# Designing a Nanobody Against a HicA-Family Toxin

The target is a HicA-family toxin from a type II toxin-antitoxin system of Chloroflexota; the sequence shown may be one domain of it. HicA toxins typically cleave RNA and are held in check by a partner antitoxin, HicB.

Target sequence: MPANIEIFNMPRRYTPREVERIVRRLGWEFSHQTGSHVIYTKPGFSHVVIPESRSQVRVGTLASVCRQLGVTRFEFDKIALEVL

The binder is a nanobody, a single antibody domain that recognizes its target mainly through three loops, CDR1 to CDR3. Residues are numbered sequentially along each chain as shown, not by an antibody scheme.

Starting binder sequence: QVQLVESGGGLVQAGDSLRLSCAASGRDSSILATGWFRQALGKEREFVAVILLIADLIYYTDSVKGRFTISRDNAKNTVYLQMNSLKPEDTAVYYCARGPGFGRIYFRNQGTINYWGQGTQVTVSS

Co-folded model of the target and the binder:
């Protein structure tokens, strides 16, 4: 694929630290870490798992985080604009 | 630690509009969402609308989409429900609710709701 198309079509990328900041702002709290996976919990809600082995969170991992938070990717990006 | 007071209910005719207000006093940093439920006589309380207070993410039940609009005024710590094109089936006691949950699944299940108002009656005659 041409590099220009990838740049125009690439969604906003997030670092693990940025994702953790959003997740904490939404009321999840650090629970523990297993290897490179950081686990956040909120009573009555699904756990959120954030891998920290990379400088940027992969698209598939971010999709999993959104599912765990109960939001779409669009909603996550909108929240990020207010939190970050 | 939060008290919710609804206002704006009343008796109106089909096709009329009403604006409900939910004023909150006190603070609870765990609270991220404010929403509205309603309960018609003899029926279960049902979800109407919810707004996520930090990002204005909004969800409606299908029967009110396009007719009802939820909004907020953070300076007044108040959430509004503008109800247009009212129908007799909108007749119910409307409850304001606040909790740490947001989105369709978490807020609708009511198990995450920490605070309820006392309700305001909306009656729509044909």
């Amino acid at each position: 694929m041409p590099a220009n198309i990838e740049i125009f079509n690439m969604p906003r990328r997030y670092t693990p630290r940025e994702v953790e900041r959003i997740v904490r702002r939404l009321g999840w709290e650090f629970s523990h870490q297993t290897g490179s996976h950081v686990i956040y919990t909120k009573p009555g809600f699904s756990h959120v798992v954030i891998p920290e082995s990379r400088s940027q969170v992969r698209v598939g991992t971010l999709a999993s985080v959104c599912r765990q938070l109960g939001v779409t990717r669009f909603e996550f990006d909108k929240i990020a604009l207010e939190v970050l | 630690q939060v008290q919710l007071v609804e206002s704006g209910g009343g008796l109106v005719q089909a096709g009329d509009s009403l604006r409900l207000s939910c004023a909150a006093s006190g603070r609870d940093s765990s609270i991220l969402a404010t929403g509205w439920f309603r309960q018609a006589l003899g029926k279960e309380r049902e979800f109407v609308a919810v707004i996520l207070l930090i990002a204005d993410l909004i969800y409606y039940t299908d029967s009110v989409k396009g007719r009802f609009t939820i909004s907020r005024d953070n300076a007044k710590n108040t959430v509004y429900l503008q109800m247009n094109s009212l129908k007799p089936e909108d007749t119910a006691v409307y409850y304001c609710a606040r909790g740490p949950g947001f989105g369709r699944i978490y807020f609708r299940n009511q198990g995450t709701i920490n605070y309820w108002g006392q309700g305001t009656q909306v009656t729509v005659s044909s």

The site on the target combines helices, which present Arg25, Leu26, Leu69, Glu75, Lys78 and Ile79, with loops carrying Lys42, Phe45 and Val71. It is therefore a greasy surface edged with charge. In the starting model, binder residues Leu32 (CDR1) and Phe102 (CDR3) cover the target's Leu26, while CDR2 lies along Glu75, Lys78 and Ile79. Tyr59 in CDR2 hydrogen-bonds to Glu75, and Tyr106 in CDR3 reaches Phe45 and Leu69.

All structures and outcomes here are computed; none has been measured in an experiment. Each round applies its mutations to the parent sequence, meaning the best design so far.

Round 1. The mutations are L52I in CDR2 and G101V in CDR3. Together they are predicted to be harmful, and the parent sequence stays. In the parent, Leu52 packs against the target's Ile79 and Gly101 only grazes Phe45. The model places neither new side chain with confidence. Valine's extra bulk may be hard to fit where glycine sat, but the pair cannot be separated.

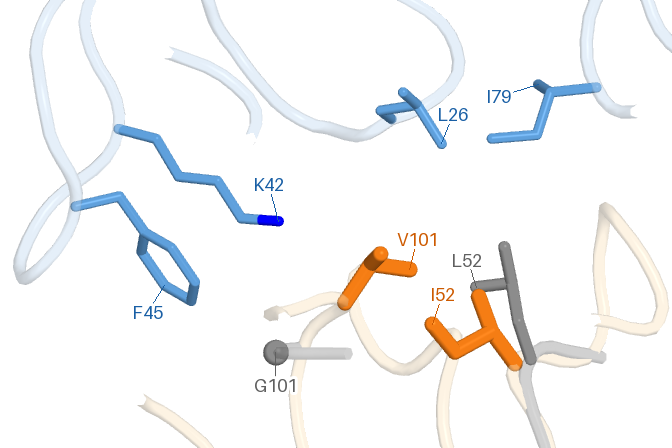
L52I and G101V (orange) over the original side chains (gray), laid onto the earlier pose, with target residues Leu26, Lys42, Phe45 and Ile79 in blue. The close-ups each come from a single predicted structure, whose polar contacts are dashed; only those that persist from model to model count as bonds in the text.

Round 2. Two CDR3 mutations come next, F102Y and I105P. The variant scores below the parent sequence, which is kept. Phe102 had packed on the target's Leu26, Trp28 and Val71, whereas Ile105 had no steady contact. Neither replacement settles into a reliable position. Proline stiffens a backbone, which may disturb the loop, though F102Y could equally be at fault.

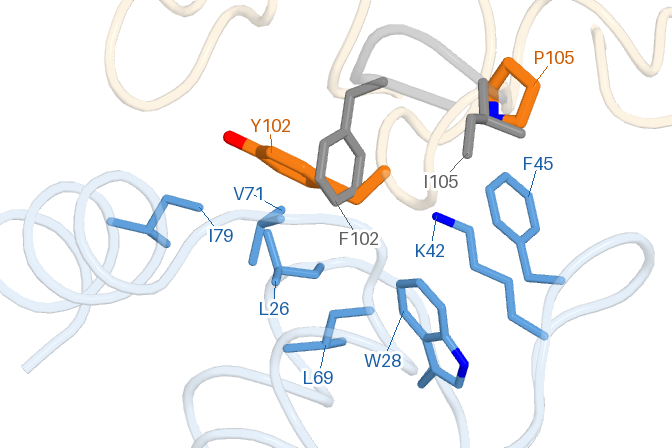
F102Y and I105P near target residues Leu26, Trp28, Phe45, Leu69 and Val71.

Round 3. F102Y returns, now paired with P100R, also in CDR3. This variant is much more likely to bind, by the model, and becomes the new parent sequence. Arg100 keeps the backbone hydrogen bond to the target's Lys42 but gives up packing on Phe45. Tyr102 packs on Leu26 and Ile79, and Leu57 gains Phe74. Tyrosine keeps the aromatic ring and adds a polar group, which may suit this mixed surface. Round 2 shows that F102Y does not guarantee a gain in every pairing.

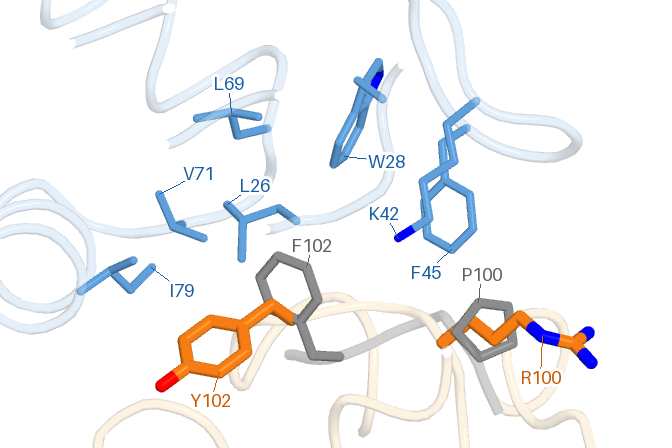
P100R and F102Y near target residues Leu26, Trp28, Lys42, Phe45, Val71 and Ile79.

Round 4. I105E and T112N both fall in CDR3. The pair is predicted to be severely harmful, so the parent sequence is unchanged. Ile105 had brushed the target's Gly70 and Thr112 had packed on Phe45; both contacts vanish. Elsewhere, Tyr102 loses Ile79, while Leu52, Ala55 and Leu57 shift onto it. Placing a negative charge where a greasy side chain sat is a plausible cause, but not an isolated one.

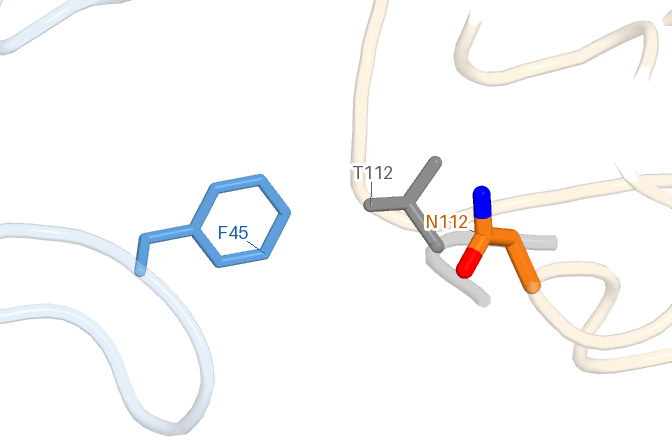
T112N beside the target's Phe45.

Round 5. T112N is tried again, this time with R108E, another CDR3 mutation. The variant scores above the parent sequence and replaces it. Asn112 again loses the packing on the target's Phe45, and residue 108 has no steady contact before or after. The contacts do not explain the gain. They do suggest that T112N was not solely to blame in round 4.

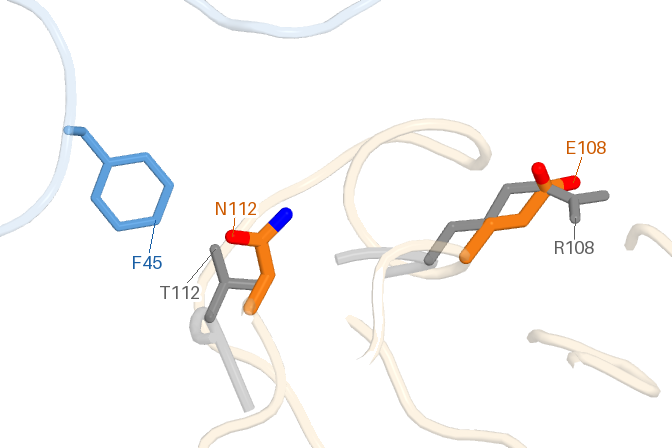
R108E and T112N, with the target's Phe45.

Round 6. The mutations are D56S in CDR2 and Y106L in CDR3. The model finds them harmless, with almost no net change, and the parent sequence stays. Residue 56 touches nothing steadily in either form. Tyr106 packs on the target's Phe45, and Leu106 packs on both Phe45 and Gly70. Leucine probably replaces one greasy contact with another.

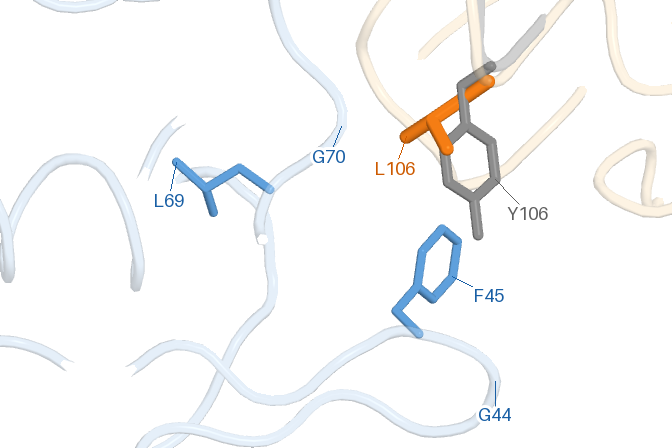
Y106L near target residues Gly44, Phe45, Leu69 and Gly70.

Round 7. A55E and L57H alter two neighbors in CDR2. The result scores far below the parent sequence, which is retained. Ala55 had packed on the target's Lys78, and Leu57 on Phe74, Glu75 and Lys78. The model gives no dependable placement for either new side chain. Histidine is more polar than leucine and probably suits Phe74 less well, though the larger, charged Glu55 may also contribute.

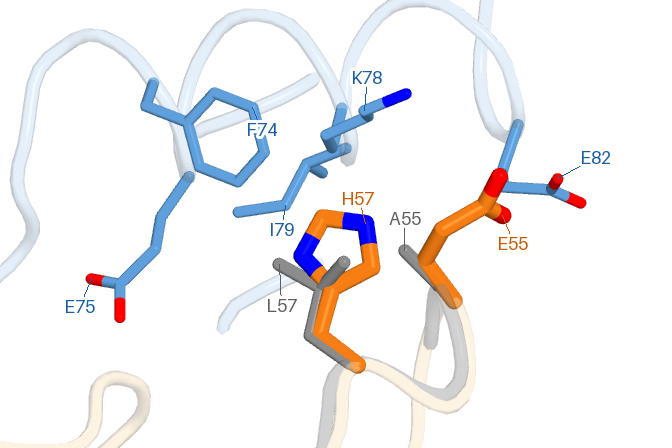
A55E and L57H laid onto the earlier pose, near target residues Phe74, Glu75, Lys78 and Ile79.

Round 8. Y102F and R104K change CDR3. Together they are much less likely to bind, by the model, and the parent sequence holds. Phe102 still packs on the target's Leu26 and Val71 but exchanges Ile79 for Trp28. The backbone of residue 104 loses its hydrogen bond to Glu75. In CDR2, Leu52 loses Glu75 and Ala55 loses Lys78. Losing tyrosine's polar group may matter, but so may the change at 104.

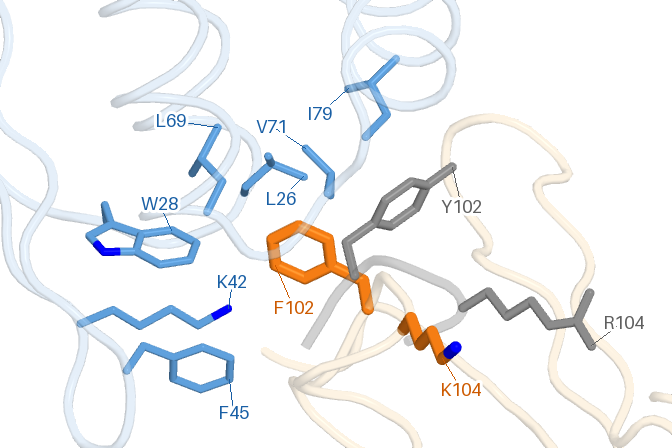
Y102F and R104K near target residues Leu26, Trp28, Val71 and Ile79.

Round 9. L52Y in CDR2 is combined with G103K in CDR3. This pair is predicted to be strongly harmful, and the parent sequence remains. Leu52 had packed on the target's Glu75, while Gly103 lightly touched Gly70, Val71 and Glu75. Neither new residue has a trustworthy pose. Both are much larger than what they replace, so crowding is a reasonable suspicion.

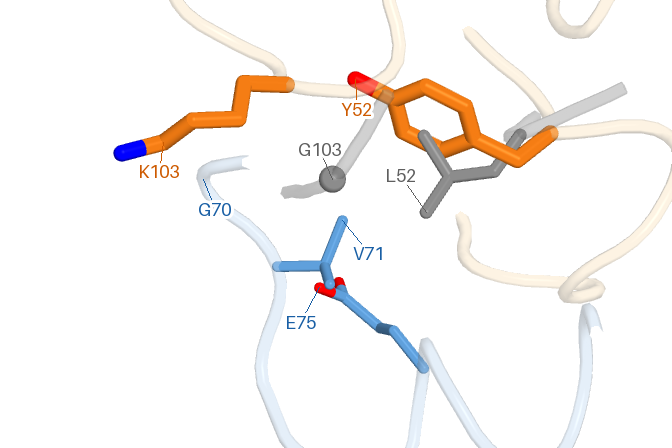
L52Y and G103K near target residues Gly70, Val71 and Glu75.

Round 10. S29P lies in CDR1 and Y106N in CDR3. The variant is predicted to be helpful and becomes the parent sequence. Residue 29 has no steady contact in either form. Tyr106 had packed on the target's Phe45; the Asn106 side chain instead hydrogen-bonds to the backbone of Leu69 and packs on Gly70, while Asn112 now packs on Phe45. The new polar contact may account for the gain, although S29P cannot be ruled out.

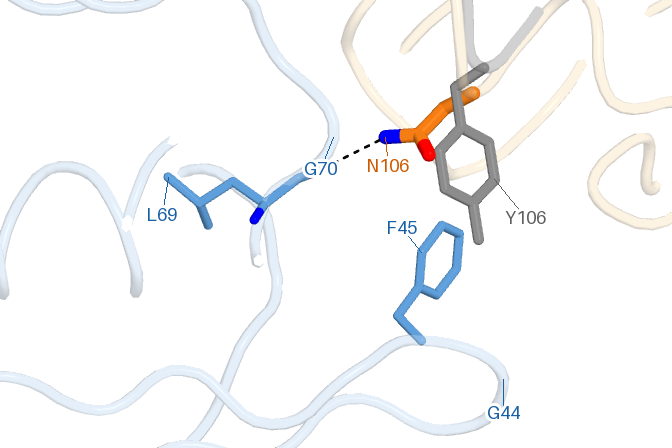
Y106N near target residues Gly44, Phe45, Leu69 and Gly70.

Round 11. L32Q in CDR1 accompanies N106L in CDR3. The variant scores below the parent sequence, which stays in place. Gln32 still packs on the target's Leu26 and adds a hydrogen bond to its backbone. Leu106 packs on Phe45 and Gly70 but loses the side-chain bond to Leu69. That loss may outweigh the bond gained at 32, though the two effects are not separated.

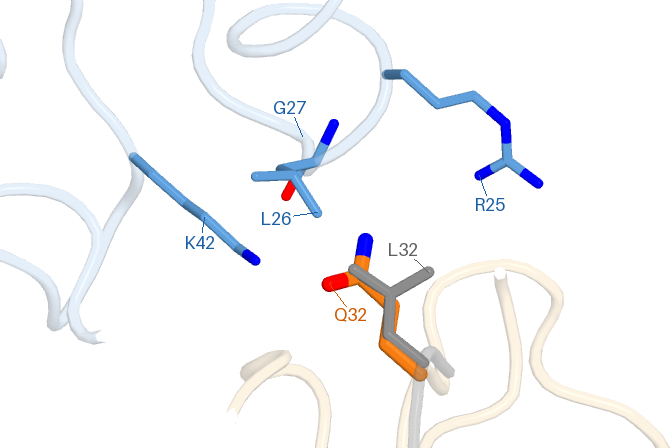
L32Q near target residues Arg25, Leu26, Gly27 and Lys42.

Round 12. G101A and Y102R are adjacent CDR3 mutations. They are predicted to be very harmful, and the parent sequence is kept. Gly101 had grazed the target's Lys42 and Phe45, while Tyr102 had packed on Leu26, Val71 and Ile79. Neither replacement is placed confidently. Arginine is charged and lacks an aromatic ring, so it is likely a poor substitute on this greasy patch.

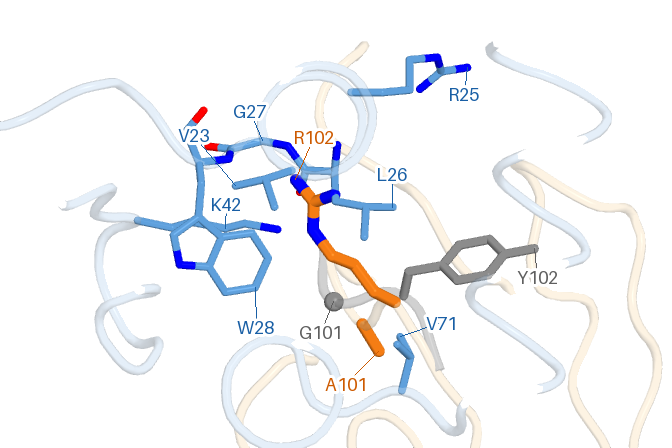
G101A and Y102R laid onto the earlier pose, near target residues Leu26, Trp28, Lys42 and Val71.

Round 13. N106G and N112T both modify CDR3, the second restoring the starting residue. The model rates the variant less likely to bind, so the parent sequence stands. Gly106 only grazes the target's Gly70, without the hydrogen bond to Leu69. Thr112 packs on Phe45 just as Asn112 did, and Arg100 gains packing there. Glycine has no side chain to make the missing bond, which is the likelier reason.

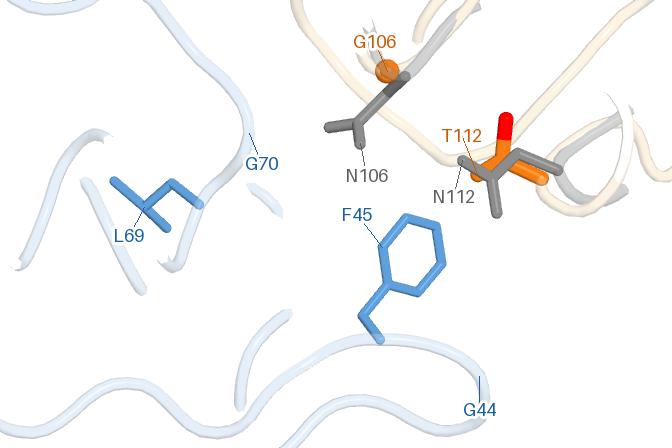
N106G and N112T near target residues Gly44, Phe45, Leu69 and Gly70.

Round 14. L32E in CDR1 is joined by I54Y in CDR2. The pair scores far below the parent sequence, which does not change. Leu32 had packed on the target's Leu26, and Ile54 on Arg25 and Glu82. Both new side chains are modelled without confidence. A charged glutamate is probably unwelcome against Leu26, but I54Y may share the blame.

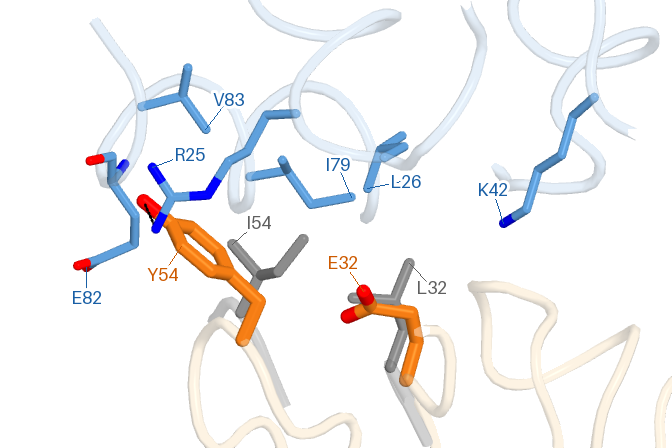
L32E and I54Y near target residues Arg25, Leu26, Ile79 and Glu82.

Round 15. L32P in CDR1 is tested with R104K in CDR3. The outcome is predicted to be strongly harmful, and the parent sequence remains. Leu32 had covered the target's Leu26, and the backbone of Arg104 had hydrogen-bonded to Glu75. The model commits to no position for either replacement. Proline offers a smaller greasy surface than leucine, a possible but unisolated cause.

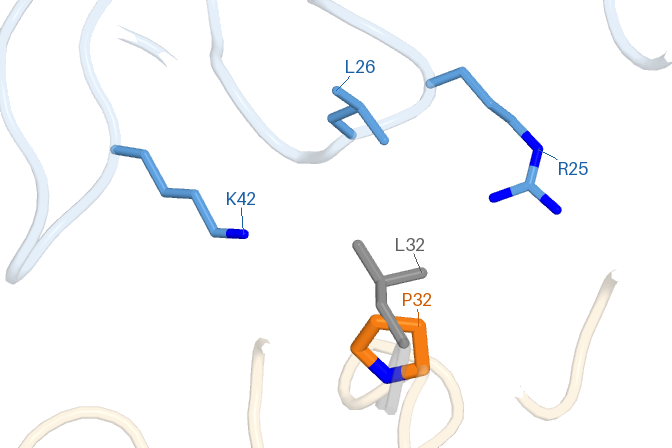
L32P laid onto the earlier pose, near target residues Arg25, Leu26 and Lys42.

Round 16. L57A in CDR2 is paired with G103I in CDR3. This variant is much less likely to bind, by the model, and is not carried forward. Leu57 had packed on the target's Phe74, Glu75 and Lys78, and Gly103 had lightly touched Gly70, Val71 and Glu75. The new poses are uncertain. Alanine is too short to replace all of leucine's greasy surface, while isoleucine adds bulk at 103; either could hurt.

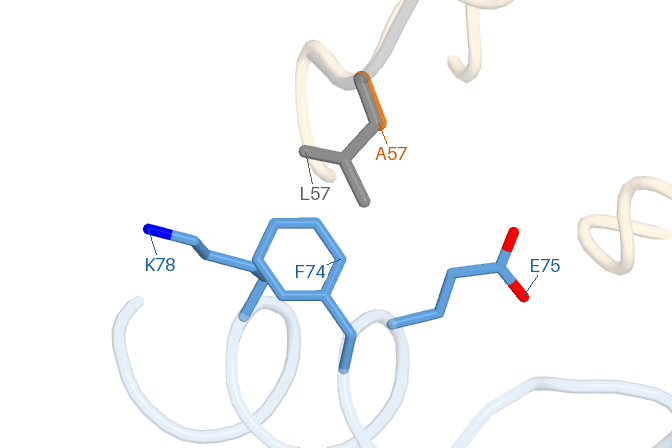
L57A laid onto the earlier pose, near target residues Phe74, Glu75 and Lys78.

Round 17. The mutations are I54W in CDR2 and I105L in CDR3. They are predicted to be very harmful together, so the parent sequence stays. Ile54 had packed on the target's Arg25 and Glu82; Trp54 packs on Glu75, Lys78 and Ile79 instead. Leu105 packs on Gly70, which Ile105 had only brushed. Tryptophan's size probably forces the different placement, showing that more contacts need not mean a better prediction.

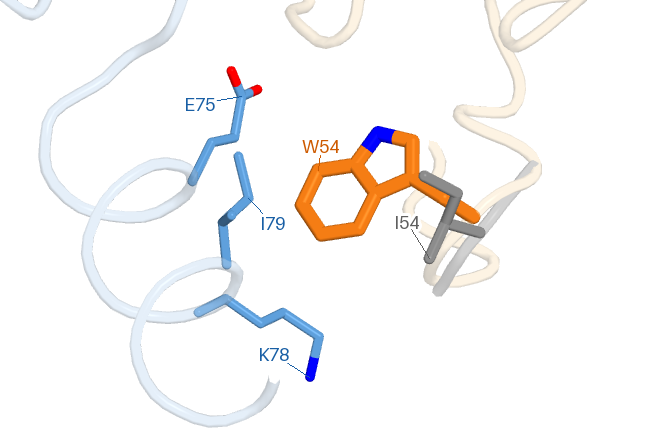
I54W near target residues Glu75, Lys78 and Ile79, with the old binder laid onto the new pose.

Round 18. I54V in CDR2 comes with a second trial of G103K in CDR3. The variant scores far below the parent sequence, which is retained. Ile54 had packed on the target's Arg25 and Glu82, and Gly103 had made only light contacts. Neither mutation yields a confident pose. Since valine is only slightly smaller than isoleucine, the long, charged lysine is the stronger suspect, though unproven.

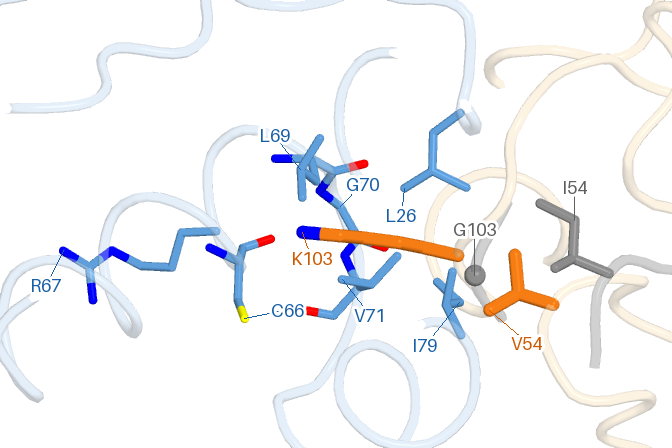
I54V and G103K laid onto the earlier pose, near target residues Leu69, Gly70, Val71 and Ile79.

The best design overall is the parent sequence established in round 10. It carries S29P, P100R, F102Y, Y106N, R108E and T112N, and is predicted to be far better than the starting binder. Whether it truly binds is unknown.

Final binder sequence: QVQLVESGGGLVQAGDSLRLSCAASGRDPSILATGWFRQALGKEREFVAVILLIADLIYYTDSVKGRFTISRDNAKNTVYLQMNSLKPEDTAVYYCARGRGYGRINFENQGNINYWGQGTQVTVSS

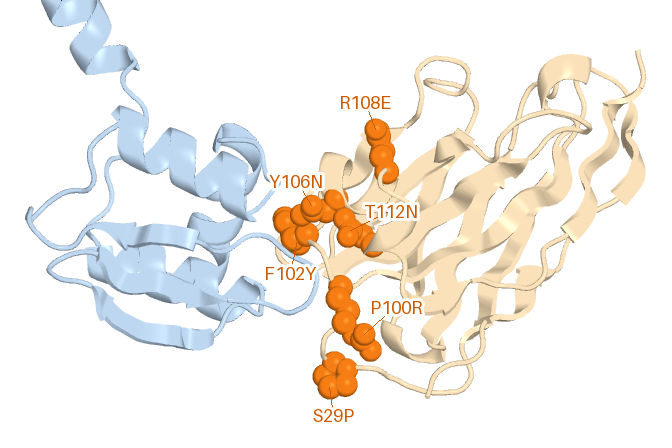
The whole final complex, with the target in pale blue, the binder in pale orange and the side chains that differ from the start as orange spheres.

What this target wants from a binder, so far as the predictions show, is a greasy core with a few well-placed polar contacts. Leucine is favored at binder positions 32 and 57, covering the target's Leu26 and the Phe74 to Lys78 stretch; every substitute tried there came in a losing pair. Leu52 and Ile54 likewise had no successful replacement, whether smaller or larger. Position 55 favors small alanine over glutamate, on the evidence of one paired trial.

In CDR3, position 102 favors tyrosine, given a suitable partner: phenylalanine and arginine both appeared in much weaker variants. Position 106 favors asparagine, whose side chain can bond to the backbone of Leu69; leucine and glycine lose that bond. The backbones of Arg100 and Arg104 bond to the target's Lys42 and Glu75, and lysine at 104 fared badly twice. Tyr59, never varied, keeps its hydrogen bond to Glu75 in the final model.

The predictions advise against adding bulk at Gly101 or Gly103, placing charge against Leu26, or changing Ile105, where proline, glutamate and leucine all came in losing pairs. The benefits of S29P, R108E and T112N remain unexplained by contacts. Because every round changed two residues, these are preferences to test one at a time, not settled rules.